This antibody's target is chitinase, a plant protein that may be shown here as just one domain.

Chitinase sequence: MTVQPPKPSSHAVITGQWEPSTTDRAAGRVPGFGVITNIVNGGIECGHGHDNCVADRIGFYKRYCNIFGIGYGGNLDCYKQSPFA

Starting antibody, heavy chain (HC) and light chain (LC), each numbered sequentially from its first residue: VH: QVQLQESGPGLVKPSETLSLTCAVSGYSISSGIFWGWIRQPPGKGLEWIGSIFLSLPPDYNPSLKSRVTISVDTSKNQFSLKLSSVTAADTAVYYCAGRRLFIAGIHNWGQGTLVTVSS VL: QSVLTQPPSVSAAPGQKVTISCSGSSSNIGFGYVSWYQQLPGTAPKLLIYDNNKRSSGIPDRFSGSKSGTSATLGITGLQTGDEADYYCGTIDDSLGDVFGGGTKLEIK

Predicted starting complex, target first:
Amino acid sequence: MTVQPPKPSSHAVITGQWEPSTTDRAAGRVPGFGVITNIVNGGIECGHGHDNCVADRIGFYKRYCNIFGIGYGGNLDCYKQSPFA
Amino acid sequence: QVQLQESGPGLVKPSETLSLTCAVSGYSISSGIFWGWIRQPPGKGLEWIGSIFLSLPPDYNPSLKSRVTISVDTSKNQFSLKLSSVTAADTAVYYCAGRRLFIAGIHNWGQGTLVTVSS
Amino acid sequence: QSVLTQPPSVSAAPGQKVTISCSGSSSNIGFGYVSWYQQLPGTAPKLLIYDNNKRSSGIPDRFSGSKSGTSATLGITGLQTGDEADYYCGTIDDSLGDVFGGGTKLEIK
């Protein structure tokens, strides 16, 4: 078993409570909607540049934010994030 | 200014359900905030009960999860706590609370309401 | 027993400084940002510090926070009688959700 930083819950990311490790930051995994996509389906959608499913998730996220009058924040995609192990 | 106010019975009998409501004023309950409940037994420390974001499934303290329901009523700008099968150990001051999207810390607290579990 | 360990009490004279420690593990303090709360007698907690070391709005710079490994520290300088309160650290645990320290009573003598 290799030593890797733990995969945070979406809750820990959304609440701003997750502090990325040095390994996470080097892998491009930083707080924002993009790393939530990585948590949910990163092995398929993240780390290979533009991905249509990632773009679709961002579109839905932005529409949701607009309906509820909330800002998107930064770091919306995971195109250059290494997937969680 | 966001203001949170707890309401509900201050006395609950053992084995019954503790039920509290938090009224939110100065802010829409649907506007990008996690709403939650924290309790503090008299003379003791803080314990997180759970939180809810919009209409998504709530997140609960694993030690309480089987007895807890948190819900939101957007039409009344309120959220609520139900804690079933209470015992004297559930006697505490109950706080409703709010935290912001992607920003750590609990930035908004209600004034707290004491709930006593006693026969 | 709290997941995060704080001393039960600390005391100091007005004008002096104190530190309050918070000890945890890699699953909480080593995983999430630390926040600090002040609870004055008979009132709700108030956020002092978030993101390990950032002061909440309106908090004077004599309050400071830091984190090293699995431990965090709240520092208070220029102590005033109005600082007499209970202080709690809080963070997220990767299994338990939000966790708090047991609290530290600060006495100003």
């Amino acid at each position: 078993m290799t030593v890797q930083p733990p995969k945070p819950s979406s809750h820990a990311v959304i609440t701003g409570q997750w502090e990325p490790s040095t390994t996470d930051r080097a892998a491009g995994r930083v707080p924002g909607f993009g790393v939530i996509t990585n948590i949910v389906n990163g092995g398929i959608e993240c780390g290979h540049g533009h991905d249509n499913c990632v773009a679709d998730r961002i579109g839905f996220y932005k529409r949701y934010c607009n309906i509820f009058g909330i800002g998107y924040g930064g770091n919306l995609d995971c195109y250059k994030q290494s997937p969680f192990a | 200014q966001v203001q949170l106010q707890e309401s509900g019975p201050g006395l609950v009998k053992p084995s019954e359900t503790l039920s509290l409501t938090c009224a939110v004023s100065g802010y829409s309950i649907s506007s990008g905030i996690f709403w939650g409940w924290i309790r503090q037994p008299p003379g003791k420390g803080l314990e997180w009960i759970g939180s809810i974001f919009l209409s998504l499934p709530p997140d609960y303290n694993p030690s309480l999860k089987s007895r807890v329901t948190i819900s939101v009523d957007t039409s009344k700008n309120q959220f609520s706590l139900k804690l079933s099968s209470v015992t004297a150990a559930d006697t505490a001051v109950y706080y409703c609370a709010g935290r912001r999207l992607f920003i750590a810390g609990i930035h908004n607290w209600g004034q707290g309401t004491l709930v006593t579990v006693s026969s | 027993q709290s997941v995060l360990t704080q001393p039960p009490s600390v005391s100091a004279a007005p004008g002096q400084k104190v530190t309050i420690s918070c000890s945890g593990s890699s699953s909480n303090i080593g995983f999430g940002y630390v926040s600090w709360y002040q609870q004055l007698p008979g009132t709700a907690p108030k956020l002092l510090i978030y993101d390990n070391n950032k002061r909440s709005s309106g908090i004077p710079d004599r309050f400071s926070g830091s984190k090293s490994g699995t431990s965090a520290t709240l520092g208070i300088t220029g102590l005033q009688t109005g600082d007499e309160a209970d202080y709690y650290c809080g963070t997220i645990d990767d299994s338990l959700g939000d966790v708090f320290g047991g609290g530290t009573k600060l006495e100003i003598k």

Every structure and every ranking below was computed; nothing was measured at the bench.

## HC F34I with LC F31H and LC D98S

What happens to predicted affinity when three mutations go into the starting antibody at once? HC F34, in CDR-H1, rests against I14 and T15 of chitinase. LC F31, in CDR-L1, lies against the target's P6, P8, A12 and W18, and its backbone hydrogen-bonds with the backbone of E19. LC D98, in CDR-L3, hydrogen-bonds to the target's Q17. The mutations make them isoleucine, histidine and serine.

Predicted affinity falls sharply, so the starting antibody remains the reference. The model no longer places any of the three new residues reliably against chitinase, so there are no new contacts to read. One plausible inference is that too much nonpolar surface and charge is lost together, but the trio cannot show which mutation matters most.

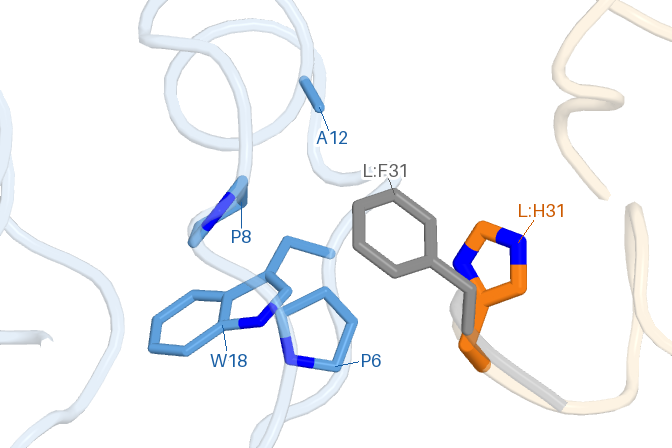
Close-up of LC F31H, with the old side chain in gray, the new one in orange, and chitinase residues P6, P8, A12 and W18 in blue. Throughout, dashed lines are the polar contacts of just the one model drawn; the text follows the consensus of the predictions, so the two can differ.

## HC D59E

Is the HC D59E mutant predicted to bind worse than the reference? HC D59, in CDR-H2, both hydrogen-bonds to H11 of chitinase and sits against it. Glutamate carries the same negative charge on a side chain one carbon longer.

No, it is predicted to be better, and it becomes the new reference. Curiously, the modelled hydrogen bond disappears, while E59 still lies against H11. The contacts therefore don't explain the gain. All that can be said is that the negative charge beside the histidine is kept.

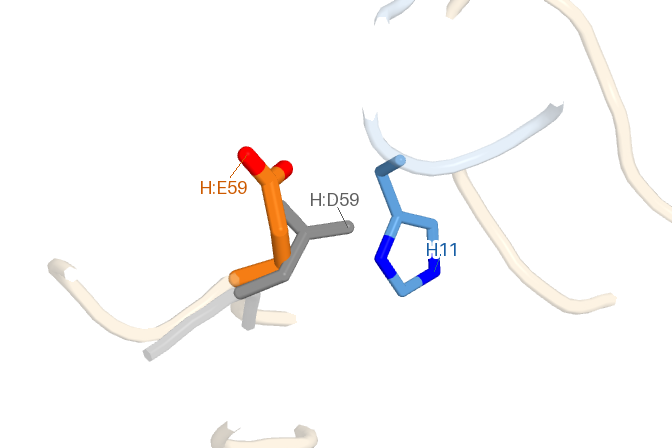
Close-up of HC D59E beside chitinase residue H11.

## LC Y33L

How does LC Y33L affect the predicted bound state? LC Y33, in CDR-L1, lies against Q17, W18 and E19 of chitinase, and its backbone hydrogen-bonds with that of Q17. Leucine keeps a nonpolar side chain but gives up the aromatic ring and the hydroxyl.

The bound state is predicted to be strongly destabilised, and the reference stays as it was. L33 keeps the backbone hydrogen bond and its contact with Q17 and E19, but loses W18. Elsewhere, HC A104 picks up Q17 while HC F102 lets go of G32. The likely reason is that leucine has no aromatic ring to offer the target's tryptophan.

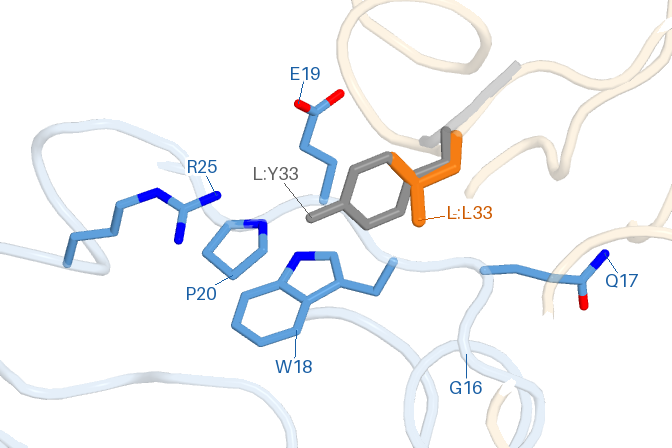
Close-up of LC Y33L near chitinase residues G16, Q17, W18, E19, P20 and R25.

## HC S31G with HC G32D and HC E59D

What happens to predicted affinity when these three mutations are combined? HC S31 and HC G32, neighbours in CDR-H1, each make only slight contact with I70 of chitinase. HC E59, in CDR-H2, sits against H11. The third mutation returns position 59 to the aspartate of the starting antibody.

Predicted affinity falls, and the mutant is set aside. G31 still grazes I70, D32 now presses against it more fully, and D59 still meets H11. Placing a charged aspartate against a nonpolar isoleucine may be part of the cost, and so may losing the glutamate, but these results can't separate them.

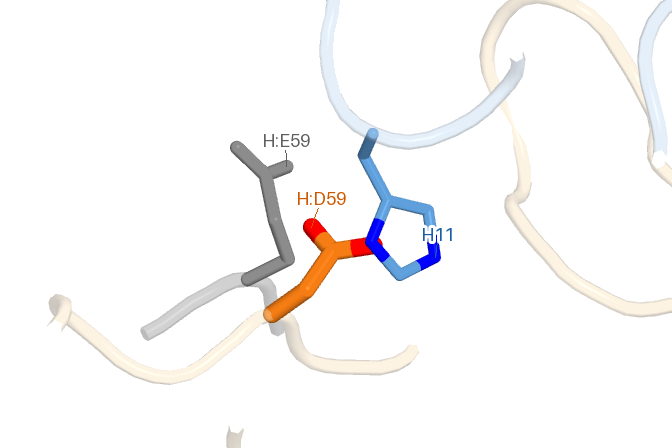
Close-up of HC E59D beside chitinase residue H11.

## HC F34H

Is the HC F34H mutant predicted to bind worse than the reference? Here the phenylalanine that rests against I14 and T15 of chitinase is changed on its own. Histidine is also aromatic, but much more polar.

Yes, far worse, so F34 stays in the reference. H34 still reaches T15 but no longer meets I14. A polar ring is probably a poor partner for that isoleucine.

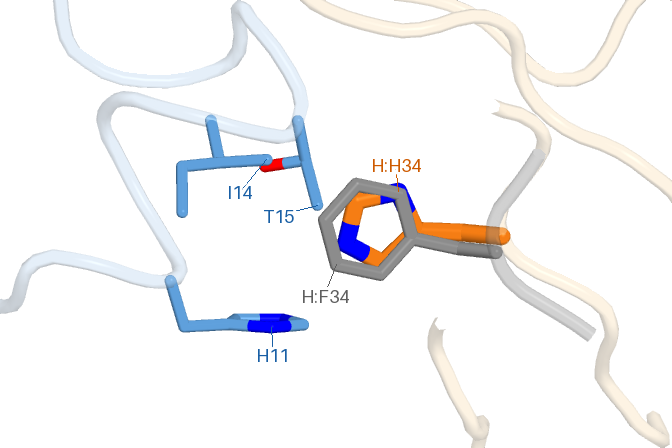
Close-up of HC F34H near chitinase residues H11, I14 and T15.

## HC S30L with HC R100S and LC D51S

How does this trio affect the predicted bound state? HC S30, in CDR-H1, lies against F68 of chitinase. HC R100, in CDR-H3, lightly touches I14 and T15, and LC D51, in CDR-L2, just reaches G16.

The bound state is predicted to be stabilised, and all three mutations carry forward. L30 still sits against F68, S100 keeps its light touch on I14 and T15, and LC S51 has no lasting contact with the target. A nonpolar leucine should suit F68 better than serine does, but that is only a candidate explanation, because the three mutations were never tested apart.

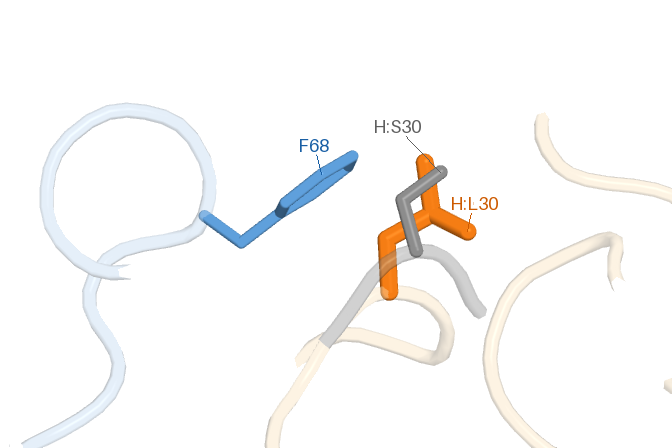
Close-up of HC S30L beside chitinase residue F68.

## HC F34I

What happens to predicted affinity when HC F34I is made alone, in the current reference? F34 now touches H11, I14 and T15 of chitinase. Isoleucine is smaller and not aromatic, but just as clearly nonpolar.

Predicted affinity rises, and I34 joins the reference. It keeps I14 and T15 but gives up H11, which is taken up by HC W48 and by a hydrogen bond from LC D98. HC F53 gains I14, while HC L54 loses F68, HC R99 loses Q17 and LC F31 loses A12. A nonpolar side chain probably matters more here than an aromatic one. The same mutation was part of the first, failed trio, so its partners or the different background may account for that result.

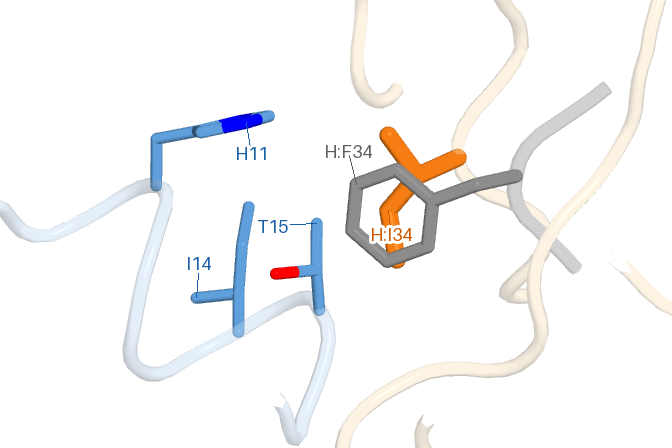
Close-up of HC F34I near chitinase residues H11, I14 and T15.

## HC S51D

Is the HC S51D mutant predicted to bind worse than the reference? HC S51, in CDR-H2, only grazes H11 of chitinase. Aspartate is larger and brings a negative charge.

No, it is predicted to be better, and D51 is carried forward. It lies against H11 and hydrogen-bonds to it, while LC D98 gives up its own hydrogen bond to the same histidine. An acid is a natural partner for histidine, which can hydrogen-bond and can carry a positive charge.

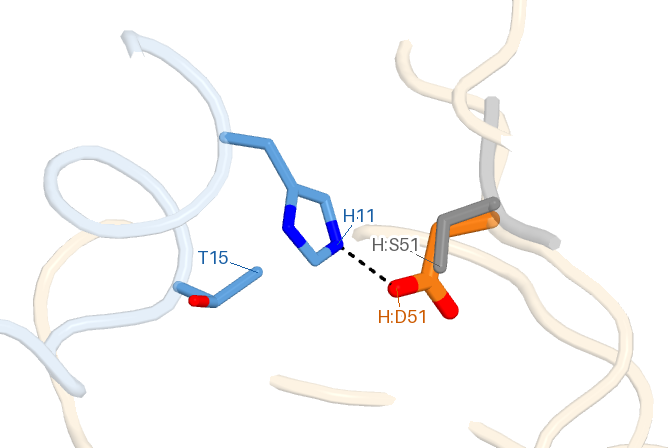
Close-up of HC S51D near chitinase residues H11 and T15.

## HC I34Q

How does HC I34Q affect the predicted bound state? I34 rests against I14 and T15 of chitinase. Glutamine is a little longer and ends in a polar amide.

The bound state is predicted to be strongly destabilised, and I34 stays. Q34 still touches I14 but loses T15, and HC F102 loses I36. As with histidine at this position, the likely problem is a polar group where the surroundings favour a nonpolar one.

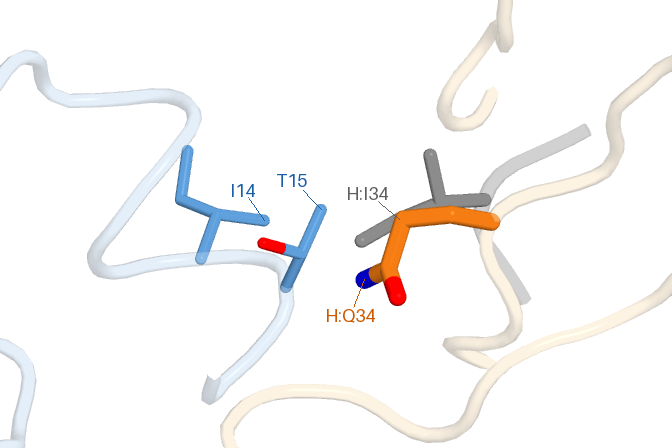
Close-up of HC I34Q near chitinase residues I14 and T15.

## HC D51N

What happens to predicted affinity when HC D51 becomes asparagine? D51 hydrogen-bonds to H11 of chitinase and lies against it. Asparagine is nearly the same size, but neutral.

Predicted affinity falls, and D51 is kept. N51 still sits against H11 without the hydrogen bond, while LC D98 picks one up with that histidine. Since size barely changes, the missing negative charge is the likeliest reason.

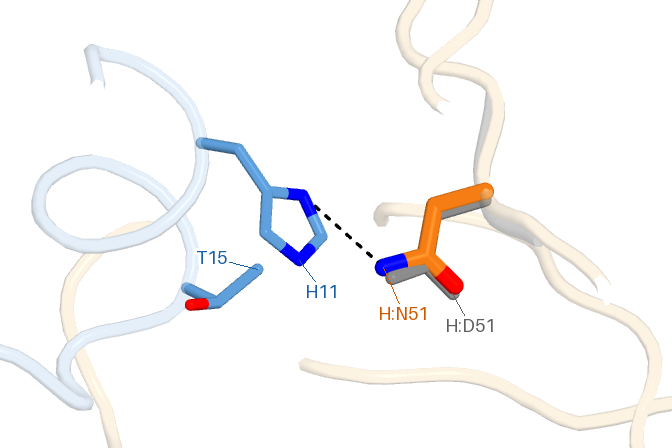
Close-up of HC D51N near chitinase residues H11 and T15.

## HC G32A

Is the HC G32A mutant predicted to bind worse than the reference? HC G32, in CDR-H1, makes only slight contact with I70 of chitinase, and alanine adds a single methyl group.

No, the two are predicted to be comparable, and the reference keeps its glycine. A32 does sit more firmly against I70, but so small a nonpolar addition probably has little to offer.

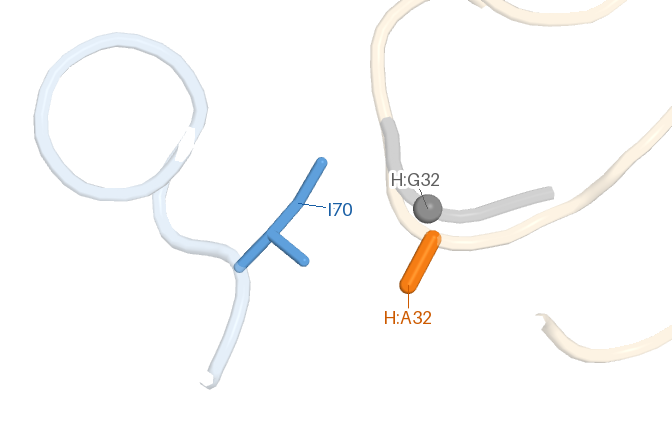
Close-up of HC G32A beside chitinase residue I70.

## HC I103V

How does HC I103V affect the predicted bound state? HC I103, in CDR-H3, lightly touches T15 and G16 of chitinase. Valine is one carbon shorter and equally nonpolar.

The bound state is predicted to be essentially unaltered, and I103 stays in the reference. V103 keeps both light touches and adds another to I14. So similar a side chain, at the edge of contact, would be expected to change little.

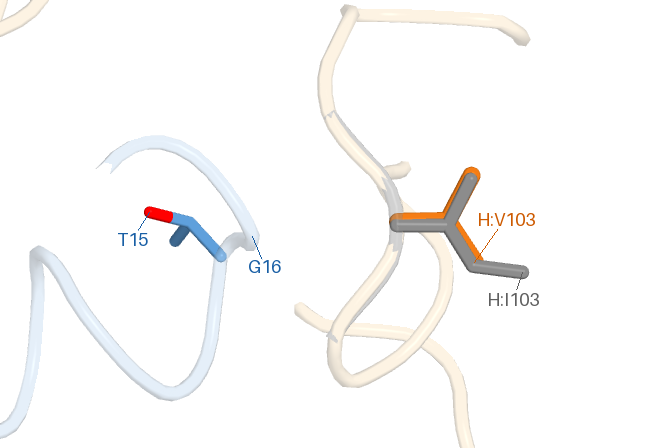
Close-up of HC I103V near chitinase residues T15 and G16.

## HC D51I

What happens to predicted affinity when HC D51, with its hydrogen bond to H11 of chitinase, becomes isoleucine? This mutation swaps a charged side chain for a nonpolar one.

Predicted affinity falls, and D51 is kept again. I51 still lies against H11 but cannot hydrogen-bond through its side chain, and LC D98 once more forms a hydrogen bond with the histidine. Contact alone seems not to be enough here; the acid's charge probably counts.

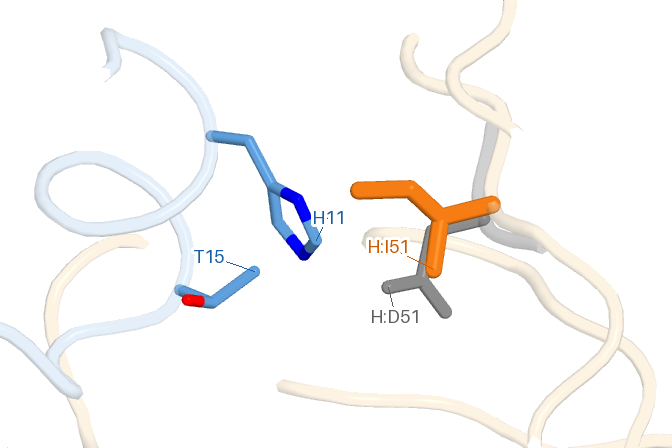
Close-up of HC D51I near chitinase residues H11 and T15.

## HC L101M

Is the HC L101M mutant predicted to bind worse than the reference? HC L101, in CDR-H3, rests against I14 of chitinase. Methionine is longer and more flexible, but still nonpolar.

No, they are predicted to be comparable, and L101 remains. M101 keeps I14 and also reaches I70, yet the extra contact brings no clear gain. One nonpolar side chain seems to serve about as well as the other.

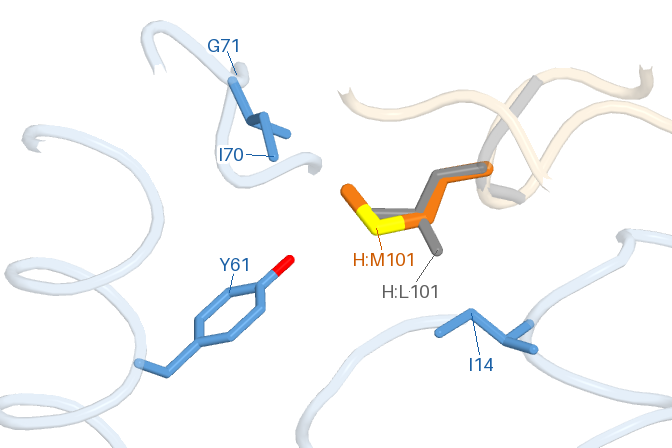
Close-up of HC L101M near chitinase residues I14, Y61, I70 and G71.

## HC F53L

How does HC F53L affect the predicted bound state? HC F53, in CDR-H2, lies against I14 of chitinase. Leucine is smaller and lacks the ring.

The bound state is predicted to be about the same, and F53 stays. L53 only grazes I14, and HC D51 no longer sits closely against H11. Those losses look as if they should cost something, and the contacts don't explain why they apparently don't.

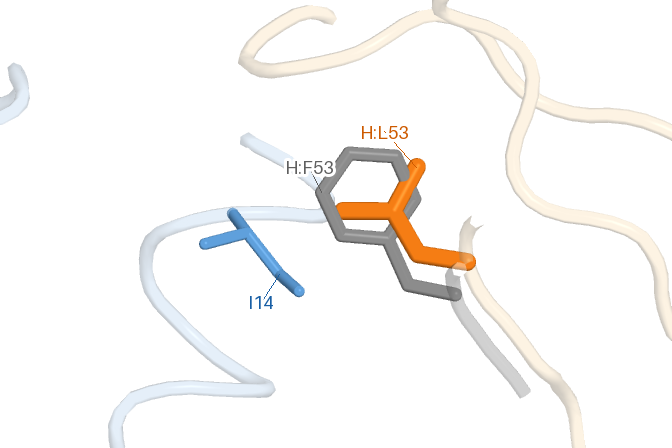
Close-up of HC F53L beside chitinase residue I14.

## The overall best

The best design is the reference that has stood since HC S51D. It differs from the starting antibody by HC S30L, F34I, S51D, D59E and R100S, plus LC D51S, and is predicted to bind far better than the start.

Final antibody, heavy and light chains: VH: QVQLQESGPGLVKPSETLSLTCAVSGYSILSGIIWGWIRQPPGKGLEWIGDIFLSLPPEYNPSLKSRVTISVDTSKNQFSLKLSSVTAADTAVYYCAGRSLFIAGIHNWGQGTLVTVSS VL: QSVLTQPPSVSAAPGQKVTISCSGSSSNIGFGYVSWYQQLPGTAPKLLIYSNNKRSSGIPDRFSGSKSGTSATLGITGLQTGDEADYYCGTIDDSLGDVFGGGTKLEIK

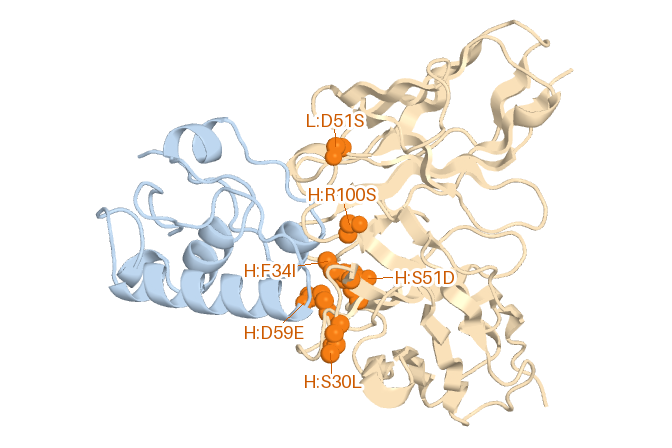
The whole final complex, with chitinase in pale blue, the antibody in pale orange, and the side chains that differ from the start as orange spheres.

## What this target wants from a binder

The predictions favor a nonpolar side chain at HC 34, facing I14 and T15 of chitinase. Isoleucine does better than phenylalanine when changed alone, while histidine and glutamine are both strongly disfavored. Nearby, HC F102 touches V13, I14, G32 and I36 and shares a backbone hydrogen bond with I14. It was never varied, so keeping it is a sensible default rather than a tested rule.

Around the target's H11, the predictions favor acids. At HC 51, aspartate does better than serine, asparagine or isoleucine. At HC 59, glutamate does better than aspartate in the one direct comparison, though the contacts don't say why.

On the light chain, Y33 should stay aromatic: leucine keeps the backbone hydrogen bond but loses W18, at a large predicted cost. LC F31 and LC D98 also make several contacts, but they were changed only within a failed trio, so their separate worth is open. LC N52 and LC K67 both engage the target's E19, through a hydrogen bond and a salt bridge respectively. Neither was tested, but a positive charge at 67 makes sense opposite that glutamate.

Leucine at HC 30 suits F68 on chemical grounds, though its benefit was never separated from that of its two companions. HC G32, F53, L101 and I103 each tolerate a modest nonpolar swap, so they offer freedom more than improvement. Above all, avoid polar side chains at HC 34 and the loss of the acid at HC 51, and be wary of a charge beside I70, where the evidence is only suggestive.